# Side-chain swaps in a minibinder against a protein tyrosine phosphatase

The target is a protein tyrosine phosphatase from Pseudomonadota.

Target sequence: MSDTAPTPDRIHNVLFLCTGNAVRSIMAEALLNHLGKGRFRAYSAGSHPAGAPDPLALALLQRSRIPTEGLRSKSWDEFRGPDAPRFDFVFTVCDQARETCPAWPGQPMTAHWGVPDPAAVQGTDAERALAVAEAFRMLNTRIGIFANLSIAALDRLSLQQHIDDIGDTAAA

Starting binder, the first parent sequence: EEDEEDERILRVLRRQIREIIRDRARFIHIVDPESREGLLEYMMNDIETAIEIYREIIEEERRRRHR

All structures and outcomes here are computed predictions rather than measurements.

1. The binder swaps Val12→Ala + Glu61→Met lower the predicted affinity. Position 12, in helix 1, loses its faint contact with target Leu130, while position 61, in helix 2, still rests on target Ala126. Binder Thr49 also loses target Ser64, and neither swap can be blamed alone.

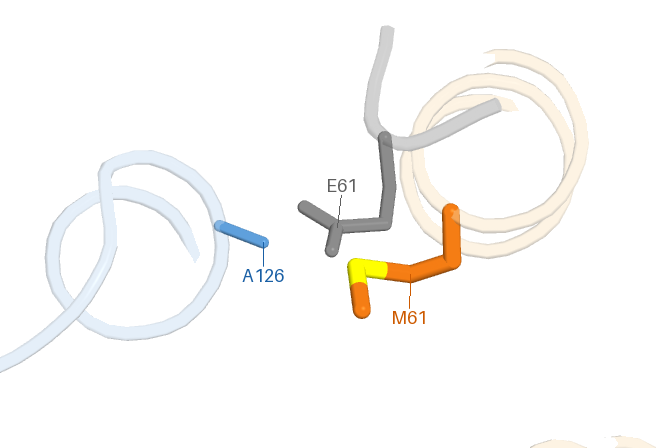
Glu61→Met beside target Ala126, with the old side chain in gray, the new one in orange and the target in blue. Dashes in these pictures mark polar contacts in a single prediction; the text counts only contacts that most of the models share.

2. Phe27→Thr, in helix 1, is strongly disfavored by the calculation. The parent's ring lies against target Ile145, Asp165, Ile166 and Thr169, whereas the new design cannot be placed reliably on the target. A small, polar threonine probably cannot cover this partly hydrophobic patch.

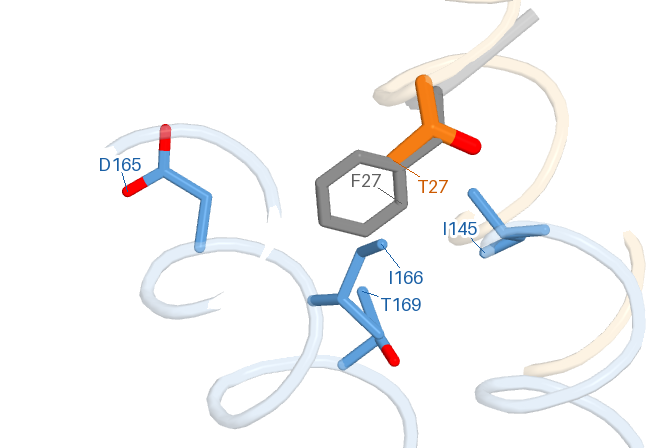
Phe27→Thr with target Ile145, Asp165, Ile166 and Thr169.

3. With Asp32→His + Tyr42→Leu, predicted affinity is lower. In the binder's loop, histidine keeps the backbone hydrogen bond to target Asn148 and adds a bond to Ser150. In helix 2, leucine still meets target Leu35 but loses tyrosine's packing and hydrogen bond with Asn140. That loss is a plausible cause, although the swaps are not separated.

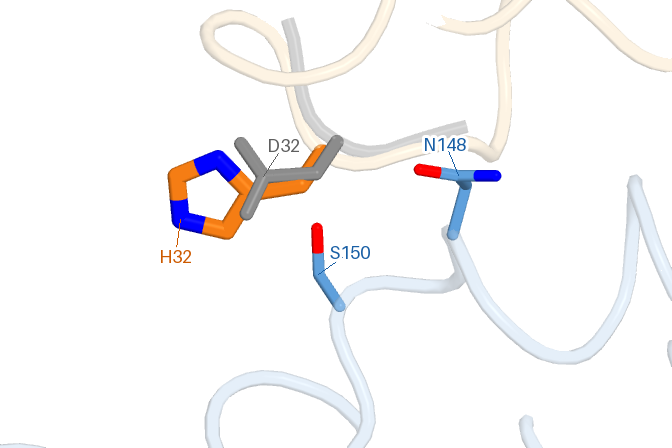
Asp32→His with target Asn148 and Ser150.

4. Ile9→Leu, in helix 1, is disfavored by the calculation. Both isomers touch target Leu130. Elsewhere, binder Thr49 loses target Ser64 while other contacts form, so the contacts offer no clear explanation.

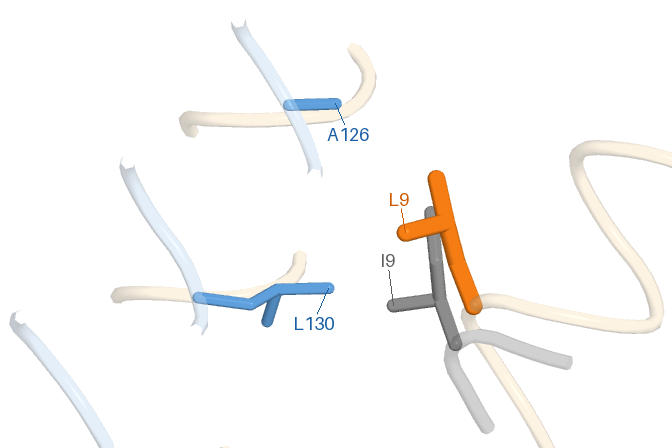
Ile9→Leu near target Ala126 and Leu130.

5. The loop swap Val31→Ala gives a much lower predicted affinity. Valine sits against target Asn148, and with alanine the binder's placement becomes uncertain. The branched side chain may steady the loop where its backbone pairs with the target's.

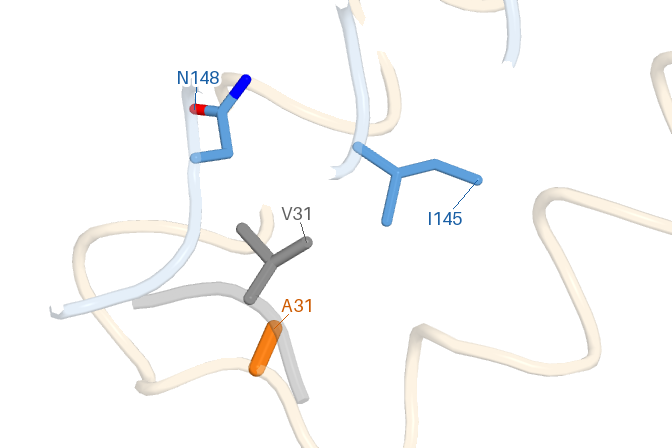
Val31→Ala near target Ile145 and Asn148.

6. For Glu61→Leu, predicted affinity is lower. Contact with target Ala126 persists, but binder Asp32 loses its backbone bond to target Asn148, and binder Thr49 and Ile57 lose some packing. Those packing losses also accompany methionine in design 1, suggesting that a hydrophobic residue here alters how helix 2 sits.

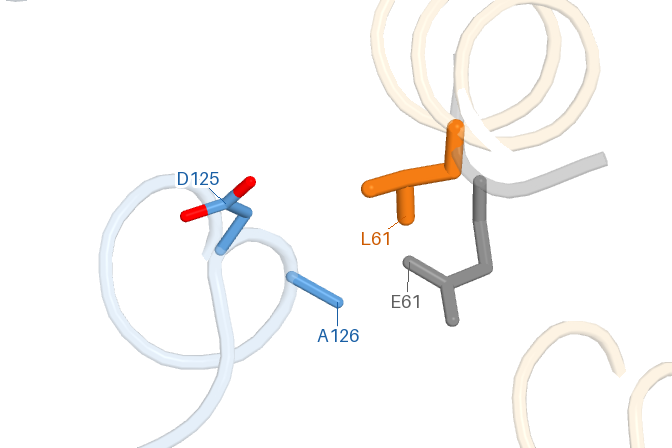
Glu61→Leu beside target Asp125 and Ala126.

7. Gln16→Lys, in helix 1, is heavily disfavored by the calculation. Glutamine lies against target Arg137, but the lysine design yields no dependable model of the complex. Repulsion between the new positive charge and the arginine is a likely reason.

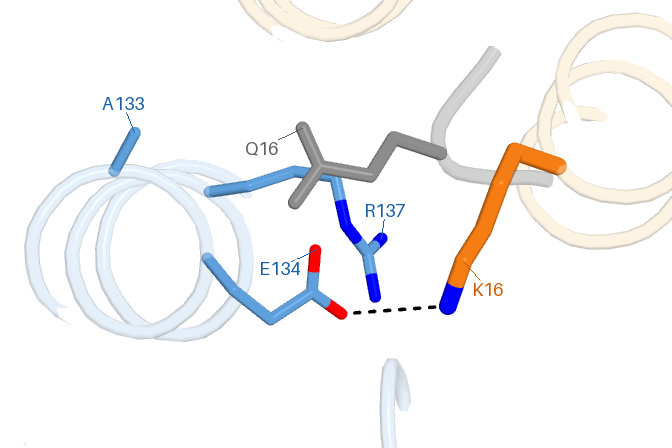
Gln16→Lys with target Ala133, Glu134 and Arg137.

8. Gln16→Trp leaves predicted affinity about the same, and the parent sequence stays. Tryptophan keeps target Arg137, spreads over Leu130, Ala133 and Glu134, and hydrogen-bonds to Glu134, while binder Tyr54 loses target Leu130. The site appears to have room for a large neutral residue, but the added contact brings no net benefit.

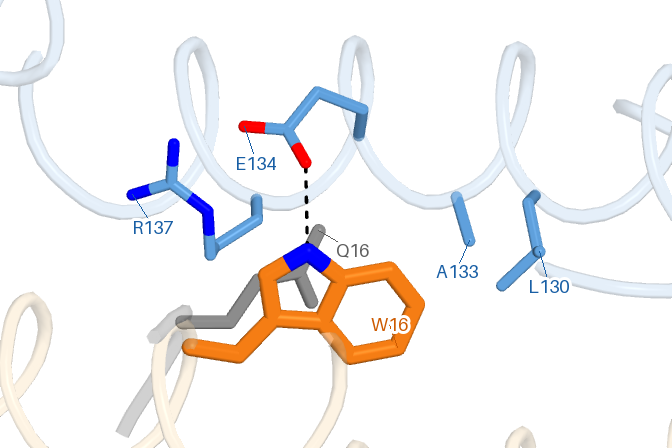
Gln16→Trp with target Leu130, Ala133, Glu134 and Arg137.

9. Arg15→Lys, in helix 1, is neither favored nor disfavored by the calculation, and is not kept. Either residue forms a salt bridge with target Glu134, so the two positive side chains seem interchangeable here.

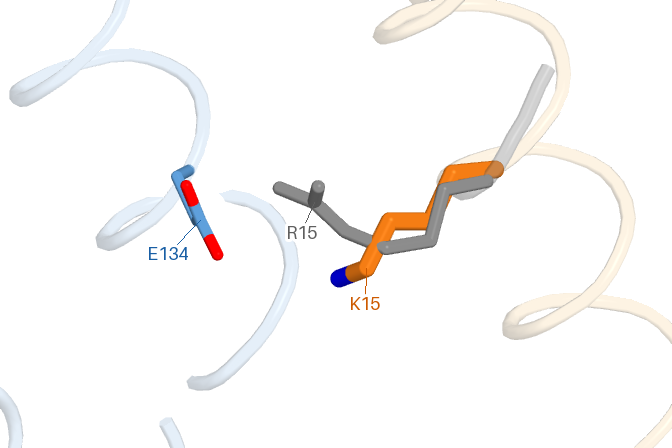
Arg15→Lys beside target Glu134.

10. Asp32→Leu + Pro33→Thr sharply lowers the predicted affinity. In the parent, binder Asp32 pairs its backbone with target Asn148, and binder Pro33 begins helix 2 without lasting target contact. The new design has no trustworthy bound arrangement. The turn between the helices may be disturbed by either swap or by both.

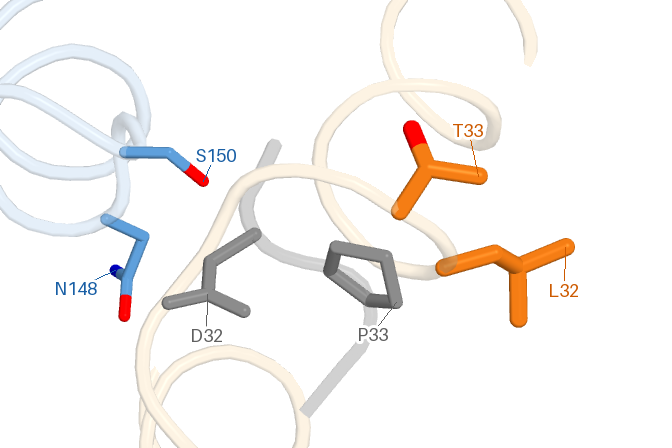
Asp32→Leu + Pro33→Thr laid onto the parent's pose, with target Asn148 and Ser150.

11. Glu60→Leu, in helix 2, raises the predicted affinity, and this design becomes the parent sequence. Glutamate has no steady partner, whereas leucine rests on target Asp125. Removing a negative charge near that aspartate while adding packing probably helps. Binder Val12 also settles against target Leu130 and Glu134, and binder Gln16 against Glu134.

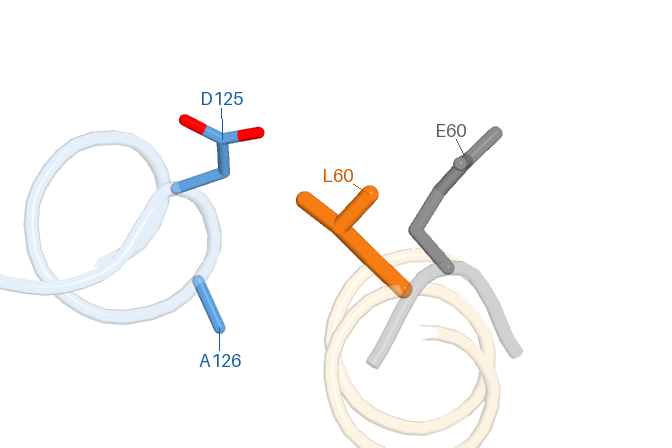
Glu60→Leu beside target Asp125 and Ala126.

12. Ile57→Tyr, in helix 2 of the new parent, is disfavored by the calculation. Tyrosine keeps target Ala126 and Leu130 but trades Ala129 for Glu127. Binder Val12 loses its packing, and binder Arg15 its salt bridge. The ring may be too bulky for the close fit that these alanines allow.

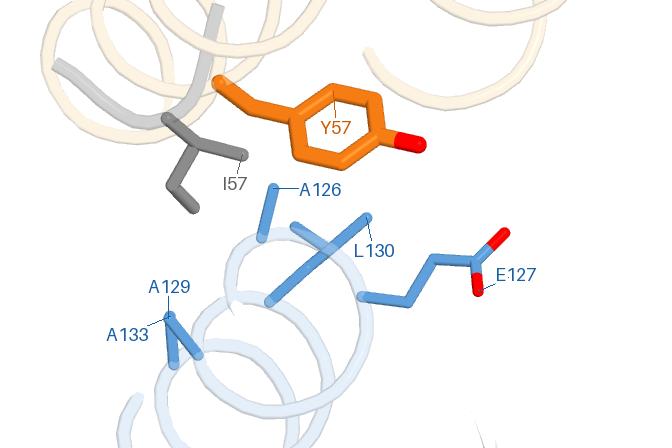
Ile57→Tyr with target Ala126, Glu127, Ala129, Leu130 and Ala133.

13. After Tyr42→Phe, predicted affinity is lower. The ring still meets target Leu35 and now touches Gly144, but its packing and hydrogen bond with Asn140 are gone. Since only the hydroxyl is removed, that group appears to matter.

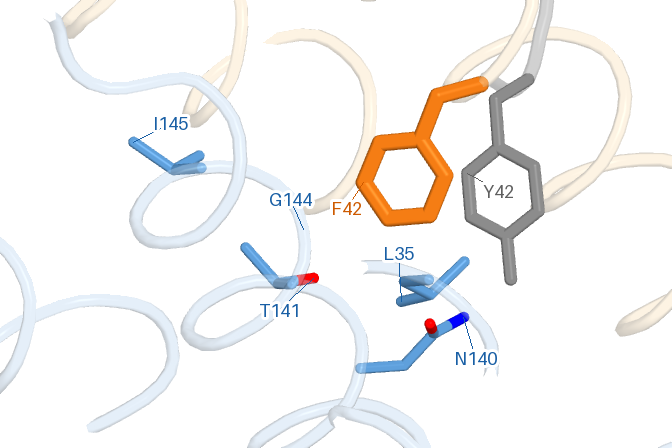
Tyr42→Phe with target Leu35, Asn140, Thr141, Gly144 and Ile145.

14. Tyr42→Val makes the predicted affinity far lower. Valine only grazes target Leu35 and misses Asn140. Comparison with phenylalanine suggests that this position depends on the ring's reach as well as the hydroxyl.

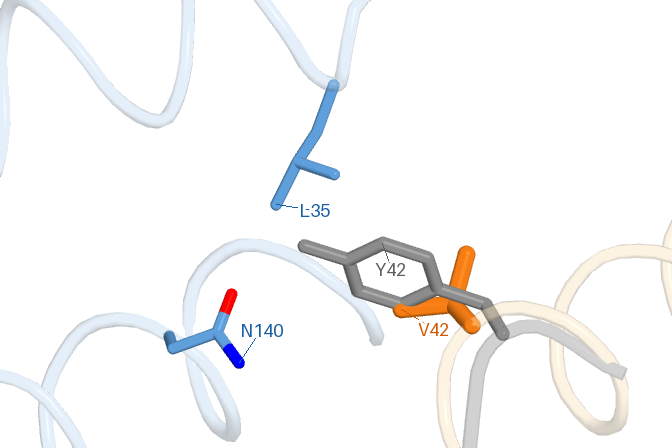
Tyr42→Val with target Leu35 and Asn140.

15. Glu56→Gln, in helix 2, is strongly disfavored by the calculation. In the current parent, glutamate forms a salt bridge with target Arg63. Glutamine still touches and hydrogen-bonds to the arginine, while binder Val12 loses target Leu130. The two side chains are similar in size, which points to the missing charge as the main cost.

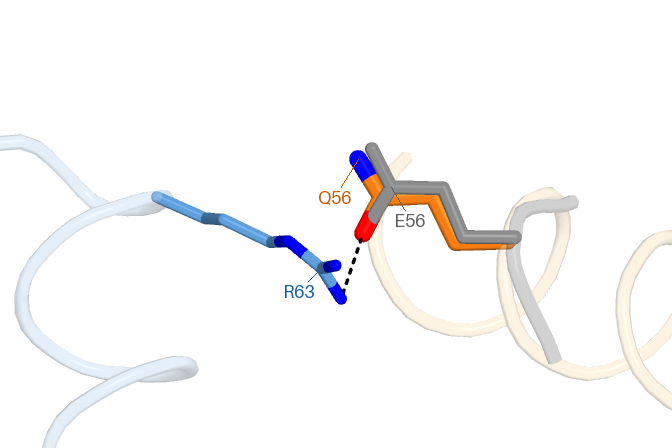
Glu56→Gln beside target Arg63.

16. Glu19→Leu, in helix 1, is favored by the calculation and joins Glu60→Leu in the parent sequence. Leucine gives up the salt bridge to target Arg137 but still lies against it, and also reaches Ala172. Binder Asp32 gains a hydrogen bond to target Ser150, while binder Val12 and Arg15 lose target Glu134. Nonpolar packing may be worth more here than an ion pair that competes with water.

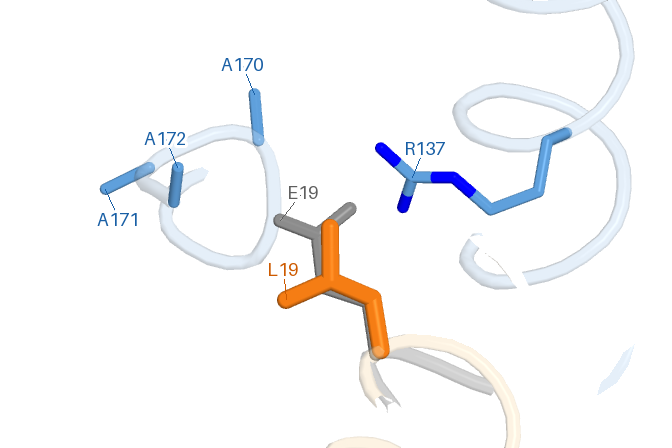
Glu19→Leu with target Arg137, Ala170, Ala171 and Ala172.

17. With Ala50→Thr + Arg64→Glu in helix 2, predicted affinity is higher, and both swaps are kept. Position 50 has no steady target contact before or after. Binder Arg64 simply rests on target Thr124, whereas glutamate also hydrogen-bonds to it and to the backbone of Asp125 and Ala126. It plausibly caps the start of that target helix, offsetting the like charge of Asp125. Binder Glu52 also gains a salt bridge with target Arg63, and the credit belongs to the swaps as a pair.

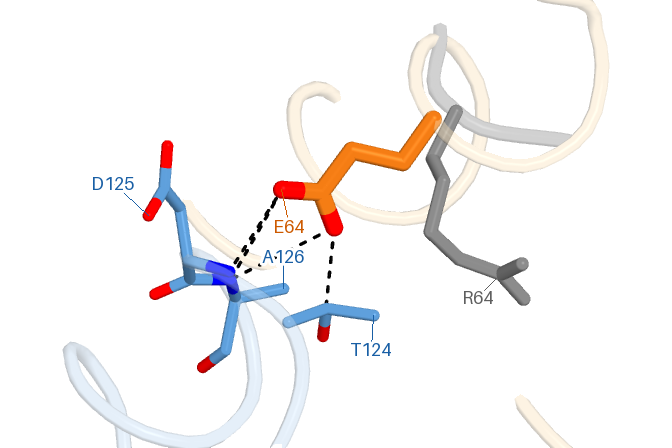
Arg64→Glu with target Thr124, Asp125 and Ala126.

The best design carries Glu19→Leu + Ala50→Thr + Glu60→Leu + Arg64→Glu, and its predicted affinity is far higher than the starting binder's.

Final sequence: EEDEEDERILRVLRRQIRLIIRDRARFIHIVDPESREGLLEYMMNDIETTIEIYREIIELERRERHR

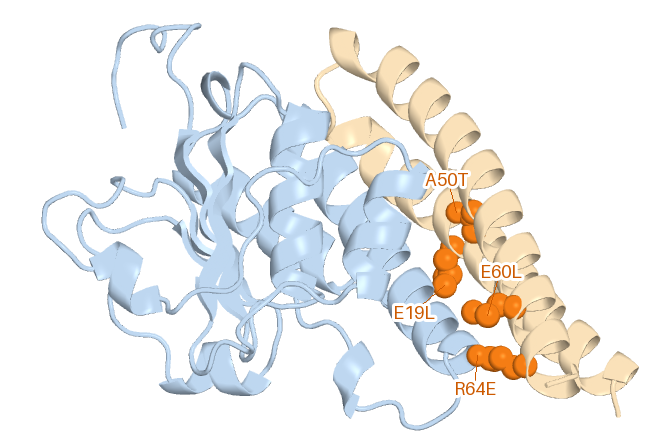
The final complex, with the target in pale blue, the binder in pale orange and the side chains that differ from the start as orange spheres.

Against this target, the predictions favor a binder anchored by Phe27 on the patch around target Ile145 and Ile166, by Tyr42 reaching target Leu35 and Asn140, and by a negative Glu56 facing target Arg63. They also favor keeping the binder's Val31, Asp32 and Pro33 turn beside target Asn148, and isoleucine at positions 9 and 57 against target Leu130. Leucine is preferred to glutamate at binder positions 19 and 60, and Glu64, tested only with Thr50, appears to suit the helix start beside target Thr124.

The predictions argue against shrinking binder positions 27, 31 or 42, removing the hydroxyl at 42, neutralizing 56, or placing lysine at 16, tyrosine at 57 or a hydrophobic residue at 61. They favor judging each salt bridge separately: the one from binder Glu56 to target Arg63 appears important, while those from positions 15 and 19 can be given up.